One arginine stood out at this site: it sat on a helix of the target, and side chains from the binder gathered around it. The target was a LysR family transcriptional regulator from Nocardia, or possibly one domain of it.

The target's sequence was: MRPDPLSNTSEPLNLYRLAQFLEVAEQLSFTRAARRLHITQQALSTSVRRLEKELGVTLFERTTRRVALTEAGRTLRDGSRTLLLASREVTVRTQRAGALQPL

The starting minibinder, 83 residues long, was: LRRLRRMLRRAQRRMRRLMRRVARLYARLRANAGSPIAARLKAMISRTHDKMERAEEIIIRLNERIEALEAATGGGGEEDEDD

Structure prediction before any mutation:
Amino acid sequence: MRPDPLSNTSEPLNLYRLAQFLEVAEQLSFTRAARRLHITQQALSTSVRRLEKELGVTLFERTTRRVALTEAGRTLRDGSRTLLLASREVTVRTQRAGALQPL
Amino acid sequence: LRRLRRMLRRAQRRMRRLMRRVARLYARLRANAGSPIAARLKAMISRTHDKMERAEEIIIRLNERIEALEAATGGGGEEDEDD
């Protein structure tokens, strides 16, 4: 049996955590992002740190006074926009298909 | 520079107090989601966030001023000992 290439990770990326990251990336402020998400800044910071640990990279510059993305952060921002849009599109299409067989 | 750093420490303490306050308000809101006081809690959360955004801006501006002065003085810290 061939070993899993991601054997040191047991889960796919969490879409909620990715959406939280994207809000920080769009707002460039943990304070404003937390407000829009209706969660505490501490919870948001914890979520972003877990995402960084999961990916093995730093997504935000540590030394700036302003929130700024690293190169990895910009890569993830652009990918997150696409992935979350696709997720929403799948959801809507599934709901439309299911309208012929409602609960 | 010493005054600016003192102002920064005070602004950071205020931000931490606001963060603790909003955390307590969110906990109360979760415990009282169907209660008549939920609307009041949401209003308090909104006002606390307003204060946090202003505090964040102050902290950013103070950090920028400190960085500029440190660059102008070559990064020395010799004037901080007396305070």
């Amino acid at each position: 049996m061939r070993p899993d290439p991601l054997s040191n990770t047991s889960e796919p990326l969490n879409l909620y955590r990715l959406a939280q990251f994207l809000e920080v990336a769009e707002q460039l402020s943990f304070t404003r992002a937390a407000r829009r998400l209706h969660i505490t800044q501490q919870a948001l910071s914890t979520s972003v740190r877990r995402l960084e640990k999961e990916l093995g990279v730093t997504l935000f510059e540590r030394t700036t006074r302003r929130v700024a993305l690293t190169e990895a952060g910009r890569t993830l921002r652009d990918g997150s926009r696409t992935l979350l849009l696709a997720s929403r599109e799948v959801t809507v299409r599934t709901q439309r298909a299911g309208a012929l067989q409602p609960l | 520079l010493r005054r600016l750093r003192r102002m920064l420490r005070r602004a950071q303490r205020r931000m931490r107090r606001l963060m603790r306050r909003v955390a307590r308000l969110y906990a109360r809101l979760r415990a009282n989601a169907g209660s008549p006081i939920a609307a009041r809690l949401k209003a308090m959360i909104s006002r606390t966030h307003d204060k946090m955004e202003r505090a964040e801006e102050i902290i950013i501006r103070l950090n920028e001023r400190i960085e500029a002065l440190e660059a102008a003085t070559g990064g020395g810290g010799e004037e901080d000992e007396d305070d």

Every structure and effect that follows was predicted by a structural model, so each is plausible but unverified by experiment.

That arginine was the target's Arg35. From the binder's second helix, Ser46 hydrogen-bonded to it, His49 lay against it, and Asp50 and Glu53 formed salt bridges with it. The same helix ran on past the target's Ser29 and Thr31 to a loop bearing Arg65 and Arg66, while the first helix met the target from His38 to Gln41. Each step made a mutation in the running best, which at first was the starting design.

The first step was E67Q, and predicted affinity went down sharply. The binder's Glu67 had rested against the target's Arg65 and formed a salt bridge with it. Glutamine offered nearly the same shape without the charge, and the binder could no longer be placed reliably, suggesting that the charge mattered.

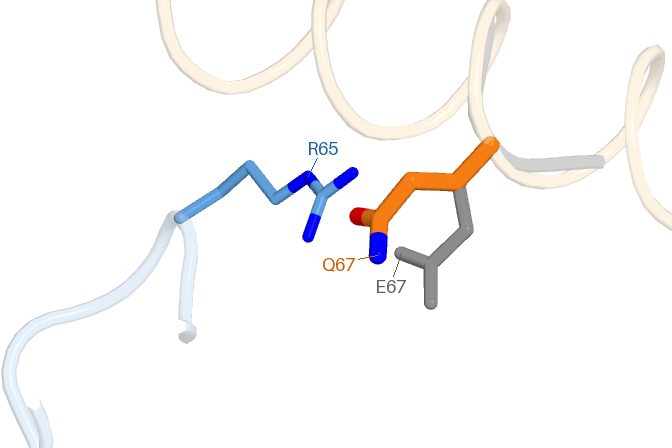
E67Q is overlaid on the earlier pose beside target Arg65, with the old side chain gray, the new one orange and target residues blue. The close-ups each come from a single predicted structure, whose polar contacts are dashed; the description keeps to bonds found in a majority of the models.

In step two, the affinity expected from S46W trailed that of the running best by a wide margin. The binder's small Ser46 had hydrogen-bonded to the target's Arg35, but with tryptophan no convincing complex emerged. The large ring probably did not fit in such crowded surroundings.

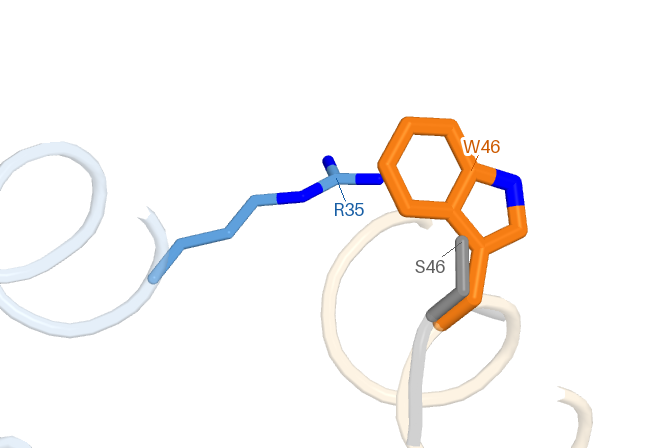
S46W is laid onto the earlier pose, next to target Arg35.

Given M19I in step three, the binder was predicted to bind much worse. Met19, on its first helix, had leaned on the target's Gln41, and isoleucine left the docking uncertain. A shorter, branched side chain may have been unable to follow methionine's flexible path to that partner.

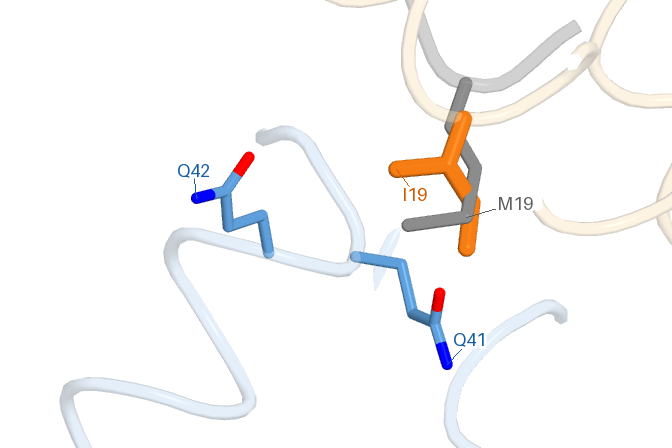
M19I is shown with target Gln41 and Gln42.

The E67L variant, step four, was modelled as a far weaker binder than the running best. Leucine could in principle lie along the target's Arg65, but it could not replace the salt bridge, and the binder found no dependable position. A greasy surface was apparently not enough.

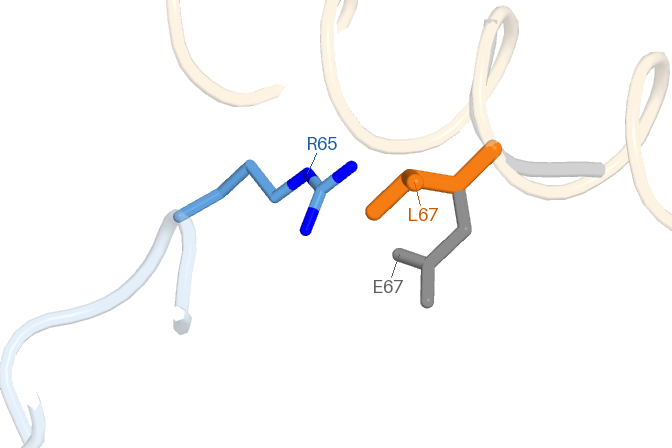
E67L is superimposed on the earlier pose near target Arg65.

At step five, predicted affinity for the N63Y variant stayed about the same. On the binder's second helix, Asn63 had only grazed the target's Arg65, whereas tyrosine settled against it. The binder's Arg61 also came close to the target's Arg66, and repulsion between those positive charges may have cancelled any gain. The mutation was not kept.

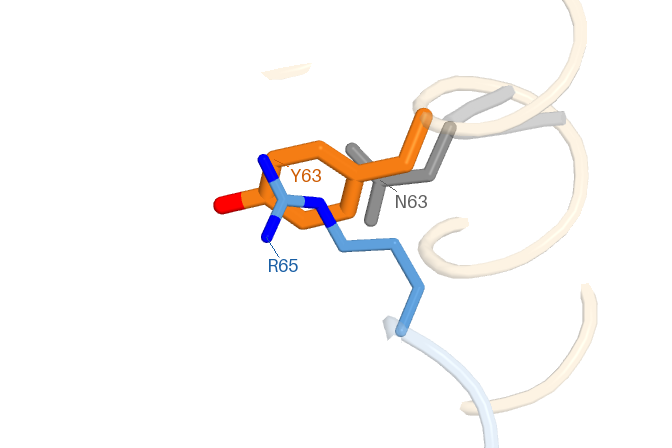
N63Y is shown beside target Arg65.

The computed affinity with E64Q, step six, fell far short of the running best. The binder's Glu64, on the second helix, had formed a salt bridge with Arg66 in the target's loop. With a neutral amide there, no clear binding arrangement appeared, perhaps because this design relied on the charge pair.

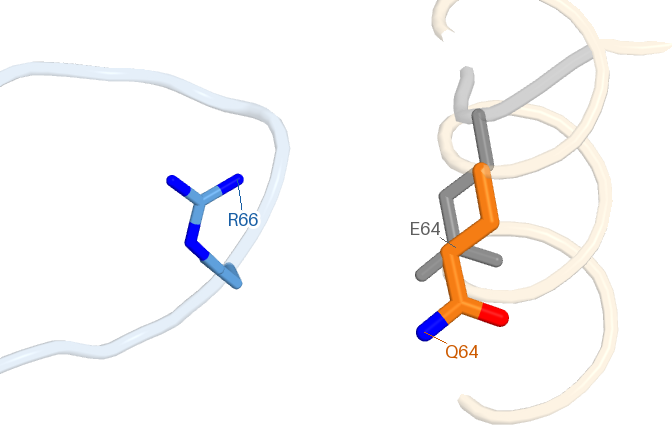
E64Q appears with target Arg66.

Step seven gave the binder E67R, and it was expected to bind far worse. A positive side chain replaced the glutamate that had paired with the target's Arg65, and the binder's placement became doubtful. Attraction had presumably turned into repulsion.

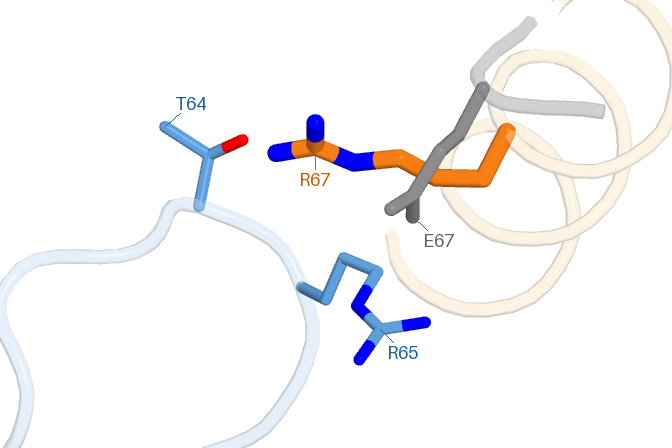
E67R is drawn with target Thr64 and Arg65.

In step eight, the E56Y variant was a much weaker predicted binder than the running best. Glu56, partway along the binder's second helix, had hydrogen-bonded to the target's Ser29 and Thr31. Tyrosine yielded no trustworthy complex. A compact carboxylate can accept hydrogen bonds from neighbouring donors, a geometry that a bulky phenol probably could not copy.

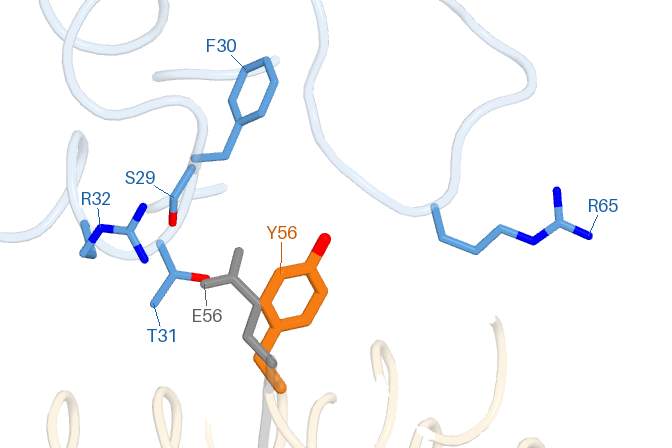
E56Y is overlaid on the earlier pose among target Ser29, Phe30, Thr31, Arg32 and Arg65.

With E67G in step nine, predicted affinity dropped steeply. Glycine removed the side chain that had met the target's Arg65, and the docking was left unresolved. Glycine can also loosen a helix, but the simplest explanation covering glutamine, leucine, arginine and glycine alike was the missing negative charge.

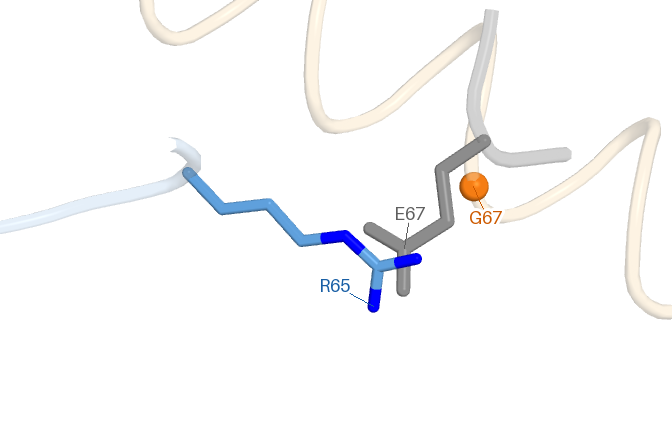
E67G is shown near target Arg65.

In step ten, the modelled affinity conferred by E64L trailed that of the running best. In place of the salt bridge, leucine made only glancing contact with the target's Arg66, and the binder's Ile60 lost its own contact with that arginine. The grip on the loop seemed to have loosened, though the contacts did not explain why leucine cost less than glutamine.

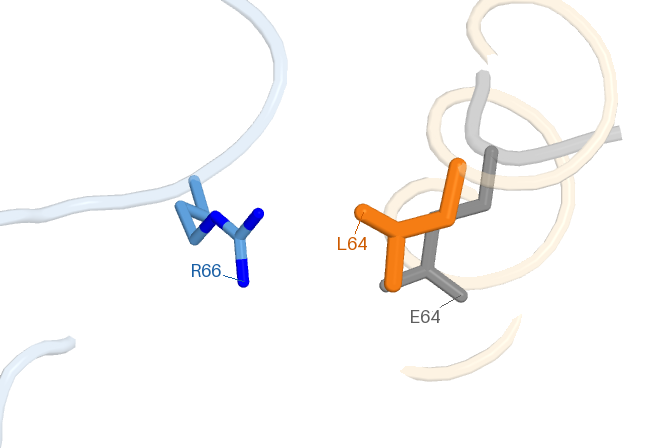
E64L is drawn beside target Arg66.

Given E56K in step eleven, the binder was predicted to hold the target much less well. Lysine could not accept hydrogen bonds from the target's Ser29 and Thr31 as glutamate could, and no settled arrangement was found. Its positive charge may also have been unwelcome on this arginine-rich surface.

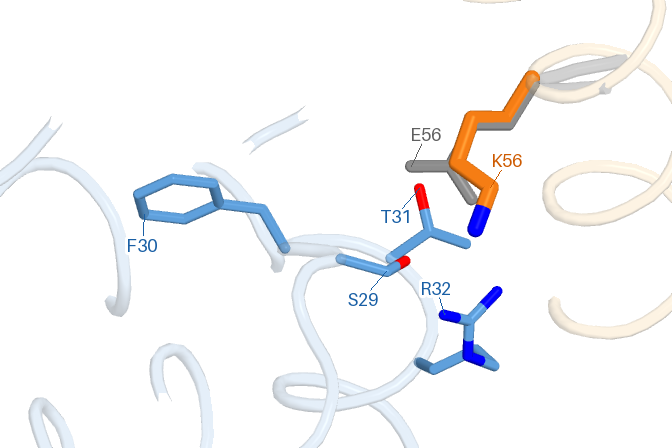
E56K is laid onto the earlier pose with target Ser29, Phe30, Thr31 and Arg32.

The M19Q variant, step twelve, was computed to be a stronger binder than the running best. Where methionine had simply rested against the target's Gln41, the binder's new Gln19 formed a hydrogen bond with it. Unlike isoleucine, glutamine kept a long, unbranched reach, and its amide probably suited the polar partner. This variant became the running best.

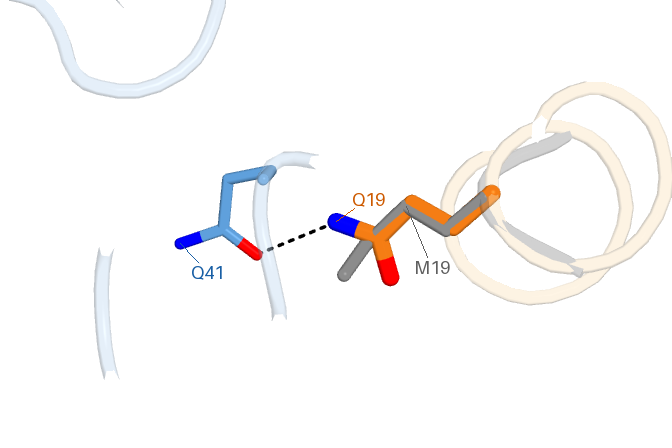
M19Q is shown with target Gln41.

Step thirteen added E56I to that design, and predicted affinity went down a long way. Isoleucine had no polar group for the target's Ser29 and Thr31, and the binder could not be positioned with any certainty. Aromatic, positive and aliphatic replacements had now fared alike, pointing to glutamate's hydrogen bonds as the likely common loss.

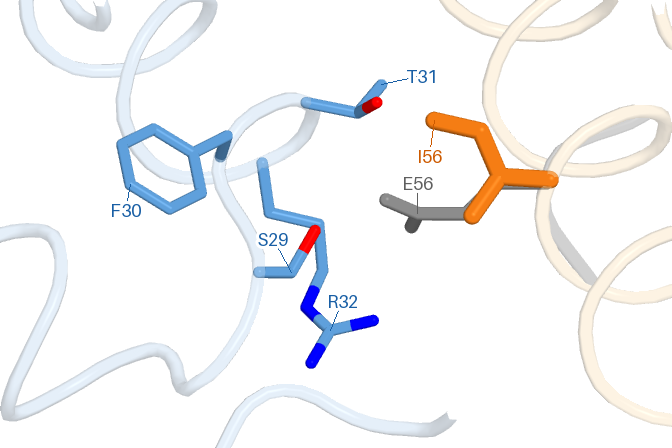
E56I is superimposed on the earlier pose near target Ser29, Phe30, Thr31 and Arg32.

In step fourteen, the affinity predicted with H49F far exceeded that of the running best. The binder's His49 had lain against the target's Arg35; phenylalanine kept that contact and reached the target's Ala34 as well. The more hydrophobic ring plausibly made a better cover for alanine's methyl group and arginine's hydrocarbon stem. H49F was carried forward alongside M19Q.

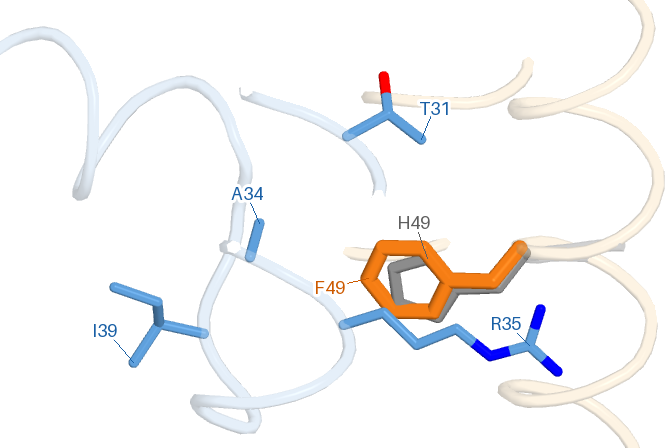
H49F is drawn among target Thr31, Ala34, Arg35 and Ile39.

Given N63Q in step fifteen, the binder was expected to bind much as before. In the running best, its Asn63 by now sat against the target's Thr64 and hydrogen-bonded to that residue's backbone. The longer glutamine lay against the target's Arg65 instead. It looked like an even trade, and asparagine stayed.

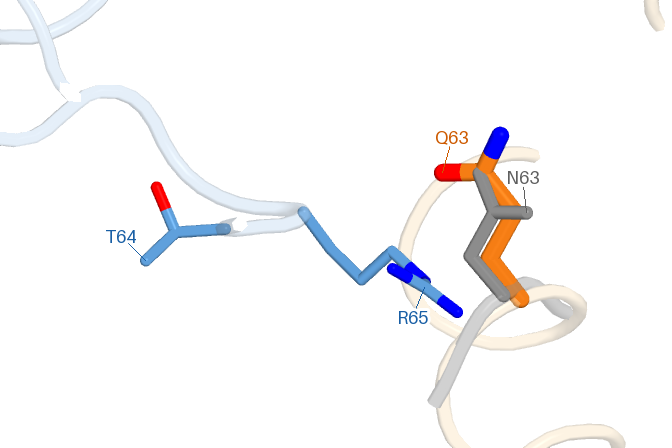
N63Q appears with target Thr64 and Arg65.

The E64M variant, step sixteen, was little different from the running best in predicted binding. The salt bridge to the target's Arg66 disappeared, and methionine made no lasting contact with the target, so the contacts did not explain the result. Perhaps Gln19 and Phe49 had made the binder less dependent on that bridge than when glutamine and leucine were tried, but side chain and background both differed. Glu64 was retained.

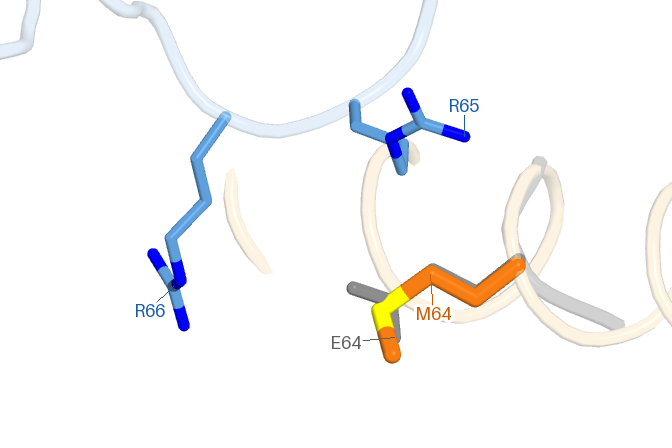
E64M is shown with target Arg65 and Arg66.

The best design overall therefore carried M19Q and H49F. It was predicted to bind far better than the starting design, and its interface was modelled with confidence.

Its sequence was: LRRLRRMLRRAQRRMRRLQRRVARLYARLRANAGSPIAARLKAMISRTFDKMERAEEIIIRLNERIEALEAATGGGGEEDEDD

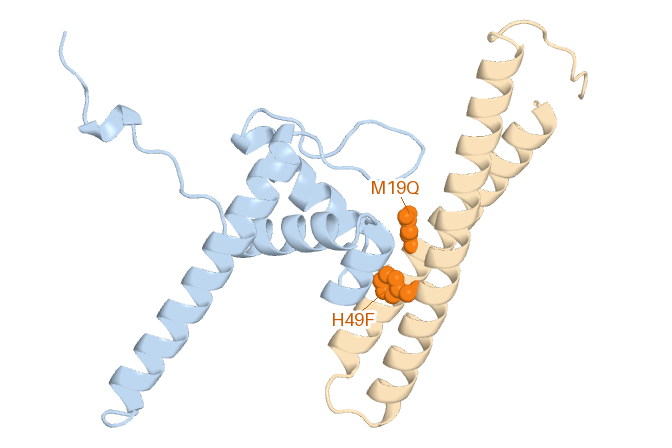
The whole final complex is shown with the target pale blue, the binder pale orange and the side chains changed by M19Q and H49F as orange spheres.

So what did this target want from a binder? Around its Arg35, the predictions favored a hydrophobic ring at binder position 49 that also covered the target's Ala34, and a small hydrogen-bonding serine at 46. The binder's Asp50 and Glu53 supplied salt bridges there, and its Tyr26 and Met52 added packing nearby, although none of these was varied. The predictions also favored glutamine at 19 for the target's Gln41, glutamate at 56 for its Ser29 and Thr31, and glutamate at 67 for its Arg65. Glutamate was the safest choice at 64, facing the target's Arg66, though the improved design tolerated methionine. Position 63 accepted tyrosine or glutamine without clear gain.

The things to avoid in the binder, by the same predictions, were great bulk at 46, a branched hydrophobic residue at 19, and giving up the glutamate at either 56 or 67.